# Tuning a minibinder against a Thermoanaerobacterium nucleotidyltransferase domain

The surface covered by this binder was mainly one face of the target's N-terminal helix, a hydrophobic strip with polar edges, together with a neighbouring loop. The target was a polymerase beta nucleotidyltransferase domain-containing protein from Thermoanaerobacterium, and the binder was a helical protein of 87 residues. Every structure and binding outcome here came from computational prediction, and none was measured.

Target sequence: MSIVVHFIICSIKFIGEKYNDIDKMVIYGSRSRGDNRKTSDIDIAVYCKDGSHKGAIYCDLDDINTLLKLDIVFIDDNTDKKLLDNINRDGVII

Starting binder: SEAEDAERFIAAFLEVPRRRGEESLFTRAMNLFATLSGEDLRELVDIVLADPSLFEDLYSRLRDAIARGDREAFARTARRFIAENPQ

In silico complex, binder last:
């Protein structure tokens, strides 16, 4: 990952520390594999203990002032199996 | 590696606002660094990792732009810092 992306990941980590509801956050997709383009989205999977603060968490992540797009997904019992397989295969916990 | 450099830079840079009781600025500072060009950010990181005594000066110069969220002042100050500390 480029150095700019690592600074964005630091911002995401600070948001993760803000909410006790967040169990973990995982970077996945092309950036976790290293086959991304410079302009690729940053794919973030958020695992919540009960999900009571999903709206606030989404807003904080969406407010990160960056030129790259954050693609945020909240993981739960209804999450698509193909997506879960991708995250489990390629994901990097942050 | 770039990950290691970023982590070292971030850890050392944030010690300055931590010691000054300005932890509320952490997230905004990181977001502003992420708005720099990759080239400018890379050069900035290289300069201060080569000379850690510069972290205090760098923070002092950027502090007001961070507090205001002023992206243009932040970028301008960063570029001046780079020009004053050639590798």
């Amino acid at each position: 990952m480029s150095i700019v992306v690592h600074f964005i990941i630091c911002s995401i980590k600070f948001i993760g520390e803000k909410y006790n509801d967040i169990d973990k956050m995982v970077i996945y997709g092309s950036r976790s594999r290293g086959d991304n383009r410079k302009t690729s989205d940053i794919d973030i999977a958020v695992y919540c203990k009960d999900g009571s603060h999903k709206g606030a968490i989404y807003c904080d992540l969406d407010d990160i002032n960056t030129l790259l797009k954050l693609d945020i997904v909240f993981i739960d019992d209804n999450t698509d199996k193909k997506l879960l397989d991708n995250i489990n295969r390629d994901g990097v916990i942050i | 590696s770039e990950a290691e450099d970023a982590e070292r830079f971030i850890a050392a840079f944030l010690e300055v606002p931590r010691r000054r009781g300005e932890e509320s600025l952490f997230t905004r500072a990181m977001n502003l660094f992420a708005t720099l060009s990759g080239e400018d950010l890379r050069e900035l990181v290289d300069i201060v990792l080569a000379d850690p005594s510069l972290f205090e000066d760098l923070y002092s110069r950027l502090r007001d732009a961070i507090a205001r969220g002023d992206r243009e002042a932040f970028a301008r100050t960063a570029r001046r810092f780079i020009a004053e500390n050639p590798q």

Each round made substitutions in the baseline, meaning the best design up to that point, and only an improvement replaced it. Target residues are labelled as such, and all others belong to the binder.

## Along the target's N-terminal helix

Round 1 compared T27->Q plus G38->D with the starting design, and predicted binding was judged better. T27, on binder helix 2, had only grazed target S11 and F14, whereas Q27 rested against target F14 and I15. On helix 3, G38 had offered little contact, but D38 packed against target V4 and hydrogen-bonded to its backbone and to target S2. Aspartate suits the exposed backbone amides at the start of a helix, although neither substitution was tested alone. Both were carried forward, despite the loss of some other contacts, including N31's hydrogen bond to target S11.

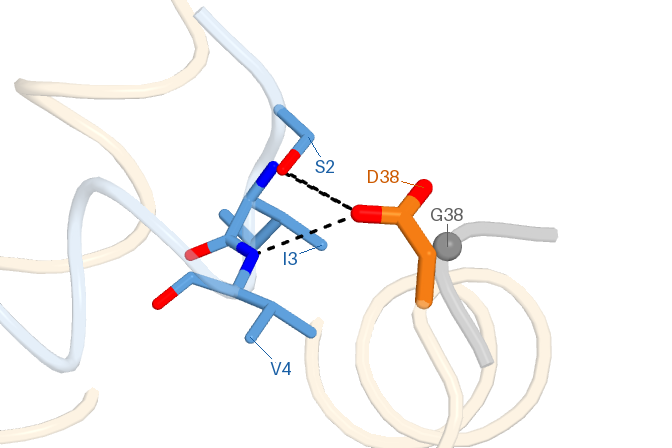
G38->D beside target S2, I3 and V4, with the old side chain in gray, the new one in orange and target residues in blue. Each close-up shows one of several predicted models, with close polar atoms joined by dashes; the description keeps to bonds found in a majority of the models.

In round 2, I10->A on helix 1 produced a predicted gain in binding. I10 had packed against target F7 and C10, while alanine made no lasting contact. However, M30 now reached target F7, N31 regained its bond to target S11, and E2 bonded to the backbone of target I3. The smaller side chain may have let the helices settle more comfortably. A10 joined the baseline.

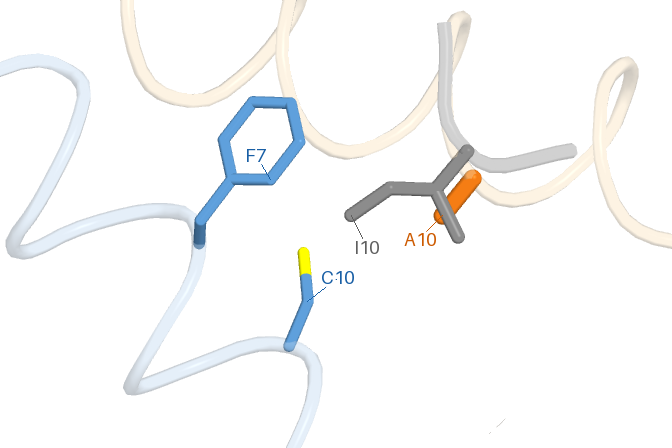
I10->A with target F7 and C10.

When round 3 introduced A3->N and L36->T, modelled binding weakened sharply. N3 kept alanine's contact with target H6 and added a hydrogen bond, while loop position 36 skimmed target V4 either way. Elsewhere, Q27 lost target F14 and D38 lost its bond to target S2. Those losses may have outweighed the new bond, but either substitution could have caused them.

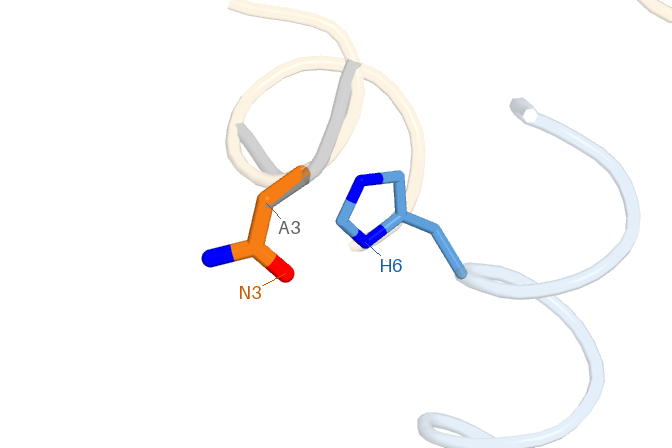
A3->N with target H6.

## Helix 2 and the target's loop

Following T35->S in round 4, the binder was predicted to bind about as strongly as before. T35 had only brushed target N65 and L67, and serine had no steady partner, so threonine's methyl group probably contributed little. The baseline kept T35.

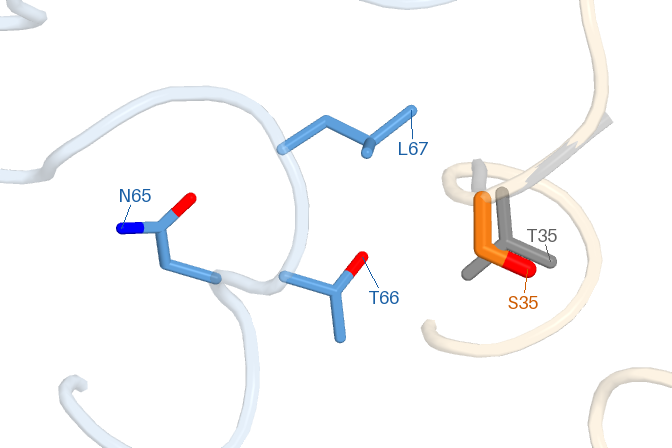
T35->S with target N65, T66 and L67.

Round 5 tried N31->F, and the expected effect on affinity was detrimental. Both side chains packed against target I64, but phenylalanine could not reproduce asparagine's hydrogen bond to target S11. D38's bond to target S2 also disappeared. A compact polar residue apparently suited this junction of helix and loop better than a ring.

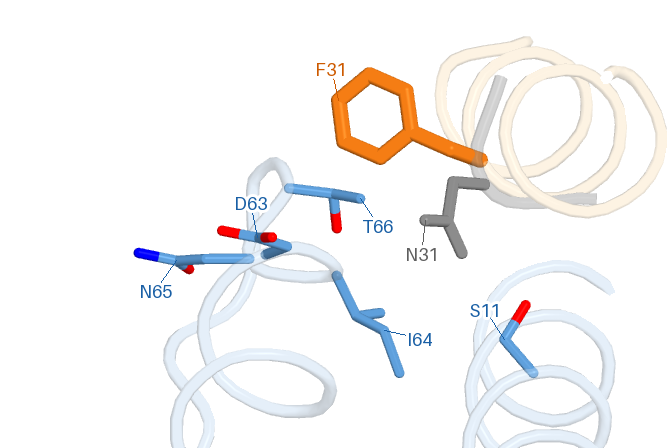
N31->F with target S11, D63, I64 and N65.

Judged against the baseline, D5->W plus R71->S in round 6 diminished predicted binding. Position 5 made no stable target contact with either side chain, and shortening R71 on helix 5 removed only a glancing touch on target L67. E2 also stopped packing against target I3. These small changes did not clearly explain the loss.

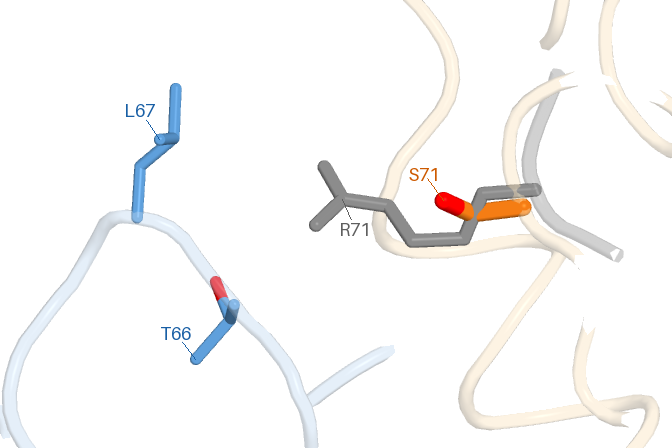
R71->S with target T66 and L67.

Round 7 tested A34->K with R71->F, and computed binding was far worse. A34's backbone had hydrogen-bonded to target N65, and R71 had lain at the fringe near target L67. The variant could not be placed reliably on the target, so its contacts were unknown. A long, charged lysine may have fitted poorly so close to the target, but its effect was not separated from that of F71.

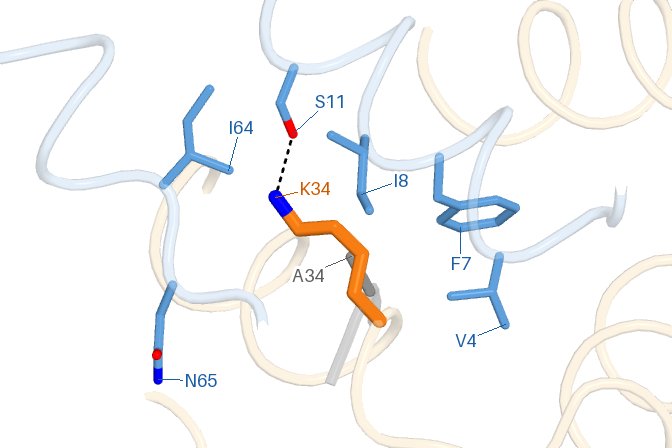
A34->K with target V4, F7, I8 and N65.

## Around target I3, H6 and F7

E2->I, introduced in round 8, produced no net change in predicted binding. Glutamate had packed against target I3 and bonded to its backbone. Isoleucine gave up the bond but touched both target I3 and H6, and V45 also reached target I3. This looked like an even exchange of polar for nonpolar contact, and E2 stayed.

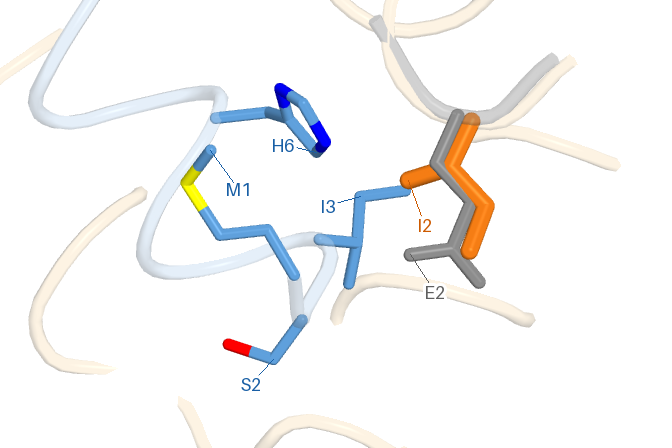
E2->I with target M1, S2, I3 and H6.

With F9->Y and V45->I in round 9, predicted binding fell steeply. Both original residues had packed against target F7. Y9 still did, while I45 lay against target I3 instead. A couple of contacts appeared elsewhere, but the hydrogen bonds from E2 and N31 vanished, as did Q27's packing on target F14. Each substitution added just one heavy atom, suggesting little spare room at one or both positions.

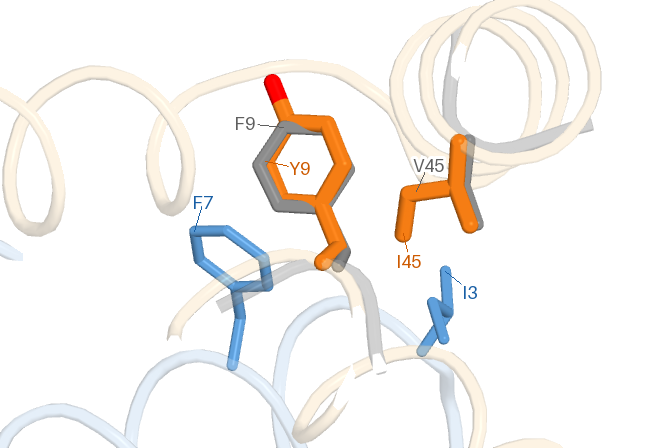
V45->I and F9->Y with target I3 and F7.

After A3->S in round 10, modelled binding was about as strong as before. Serine sat against target H6 as alanine had, and no other contact changed. The position seemed to accept a small polar group without profiting from it, so A3 remained.

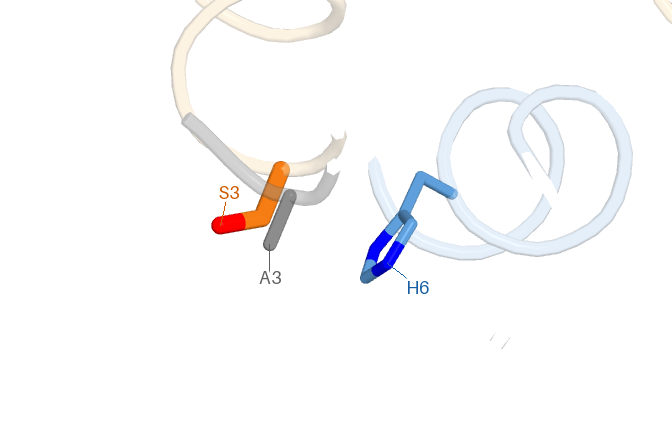
A3->S with target H6.

## Target F14 and its charged neighbours

Round 11 tried Q27->R, with no expected effect on affinity. Arginine exchanged glutamine's packing on target F14 for a salt bridge to target D60 and a hydrogen bond to that residue's backbone, while A10 picked up target F14. The arginine also approached the positively charged target K18, and that repulsion may have helped cancel the gains. Q27 was retained.

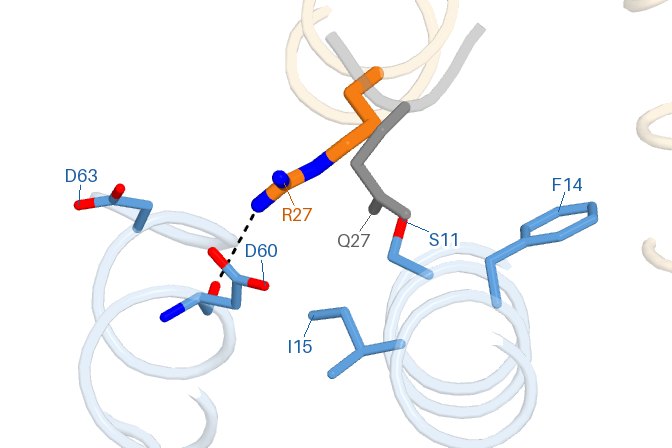
Q27->R with target F14, I15 and D60.

In round 12, L14->R conferred better predicted binding than the baseline. Leucine on helix 1 had by now no persistent target contact. Arginine lay against target F14 and formed a salt bridge with target E17, leaving the other contacts intact. Its long hydrocarbon stem and charged tip plausibly matched this pairing of a ring and an acid. R14 was carried forward.

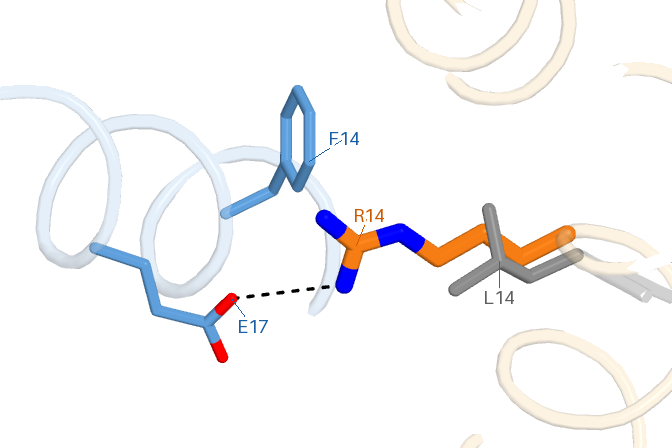
L14->R with target F14 and E17.

Round 13 set R14->P plus T35->S against this new baseline, and predicted binding was judged much worse. R14 had engaged target F14 and E17, and T35 had grazed target N65, but no trustworthy binding arrangement emerged for the variant. Since T35->S had been neutral on the earlier baseline, proline was the likelier cause, removing arginine's contacts and probably distorting helix 1.

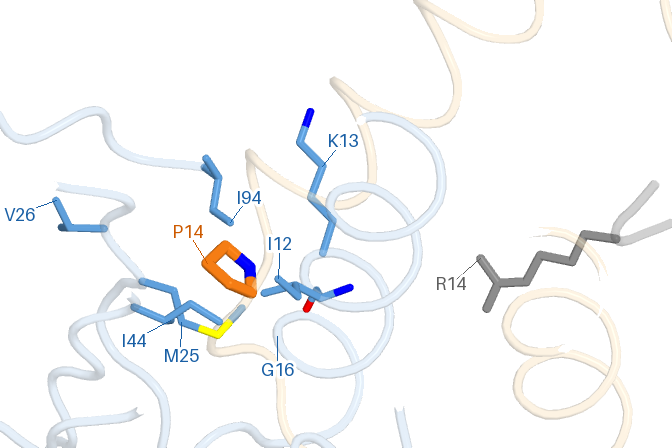
R14->P, with the variant laid onto the earlier design's pose, and target residues including I12, K13 and G16.

In round 14, E7->M together with R14->L produced a large predicted loss. M7 packed against target C10 and K13 but lacked glutamate's salt bridge to that lysine. L14 only brushed target F14 and could not pair with target E17. Undoing round 12 presumably explained part of the drop, and its size hinted that E7's charge mattered too.

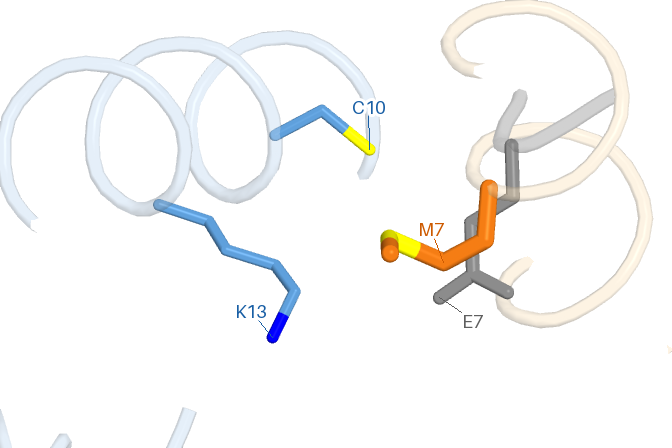
E7->M with target C10 and K13.

## The hydrophobic centre and its rim

When A34->L was introduced in round 15, predicted binding weakened. Alanine had lightly touched target V4, F7 and I8, whereas leucine packed against target F7, I8 and N65. N31 switched its hydrogen bond from target S11 to the backbone of target N65, and D38 lost its bond to target S2. The added bulk apparently disturbed the neighbouring polar contacts.

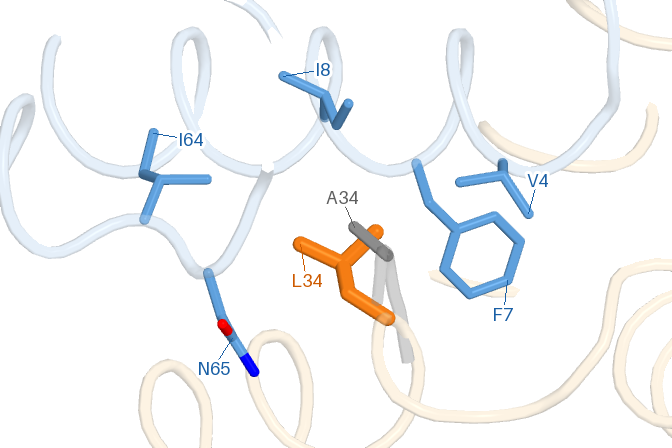
A34->L with target V4, F7, I8 and N65.

Following A34->I in round 16, computed binding roughly matched the baseline. Isoleucine packed against the same target residues as leucine and redirected N31 in the same way, but D38 kept its bond to target S2. That difference may explain why this isomer was tolerated. Neither larger side chain improved on A34, which stayed.

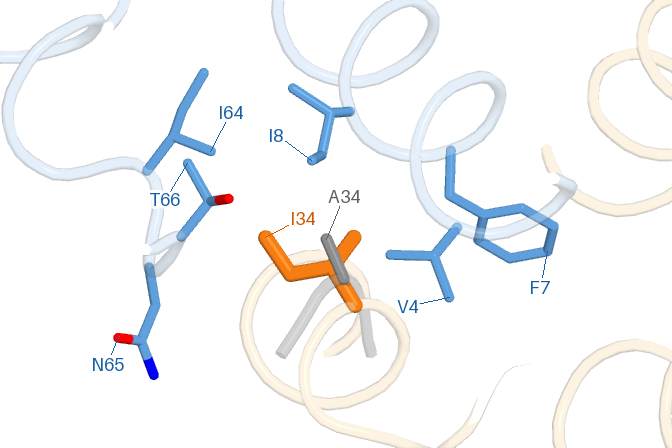
A34->I with target F7, I8, I64 and N65.

Round 17 combined A6->Q with F33->L, and the expected effect on affinity was strongly detrimental. Position 6 still touched target H6 and F7, and position 33 still touched target F7. Along helix 1, however, E7 and R14 lost their salt bridges, and R14 left target F14. Changing the side-chain shapes around target F7 may have shifted the helix, though neither substitution could be singled out.

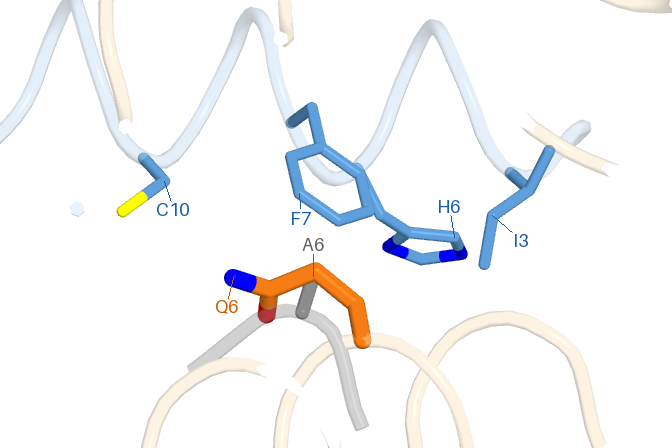
A6->Q with target I3, H6, F7 and C10.

Relative to the baseline, Q27->S in round 18 reduced predicted binding. Glutamine had reached target F14 and I15, while serine made no sustained contact, and nothing else changed. Given that arginine had been tolerated here, side-chain reach seemed to be what this position needed.

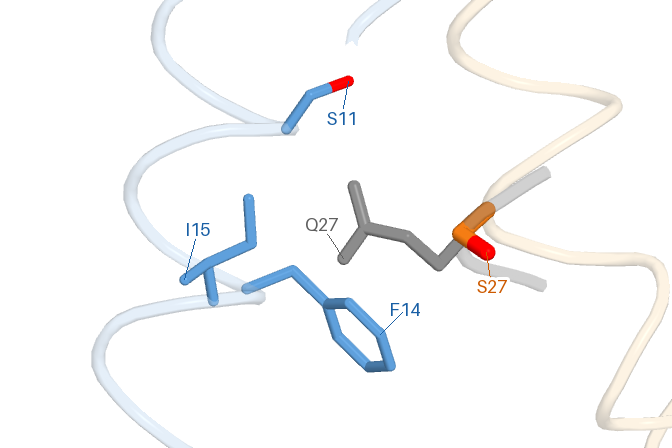
Q27->S with target S11, F14 and I15.

Round 19 tested L36->P, and modelled binding was judged far worse. Leucine had only skimmed target V4, proline had no steady contact, and N31 lost its bond to target S11. So little direct contact hardly explained the size of the drop. Proline may instead have strained the loop between helices 2 and 3, both of which faced the target.

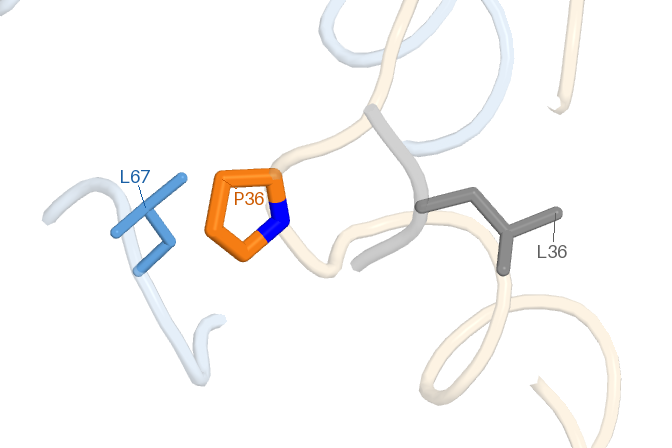
L36->P with target L67, the old binder laid onto the new pose.

## The interface as a whole

The best design was the one from round 12, carrying I10->A, L14->R, T27->Q and G38->D. It was predicted to bind far better than the start, and its interface was modelled with confidence.

Final binder: SEAEDAERFAAAFREVPRRRGEESLFQRAMNLFATLSDEDLRELVDIVLADPSLFEDLYSRLRDAIARGDREAFARTARRFIAENPQ

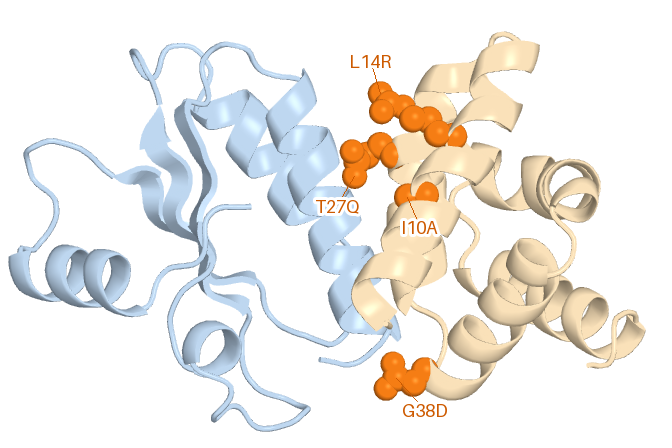
The whole final complex, with the target in pale blue, the binder in pale orange and the side chains that differ from the start as orange spheres.

The predictions favored a closely fitted hydrophobic centre, with F9, M30, F33, L41 and V45 surrounding target F7, L41 also covering target I3 and V4, and F26 meeting target F14. Alanine suited positions 3, 6, 10 and 34, although serine was tolerated at 3 and isoleucine at 34.

Around that centre, they favored polar side chains matched to specific partners. D38 met target S2 and the backbone of target V4, and N31 linked target S11 with the backbone of target D63. Position 27 needed a long side chain, such as glutamine reaching target F14 and I15. E7 and R14 supplied opposite charges for target K13 and E17, with R14 also resting on target F14.

The predictions disfavored an aromatic ring at 31, serine at 27, leucine at 34 and proline in the loop at 36. Paired substitutions also argued, less directly, against proline at 14, lysine at 34 and reshaping the cluster around target F7. Added contact was most promising where it left the existing hydrogen bonds and salt bridges in place.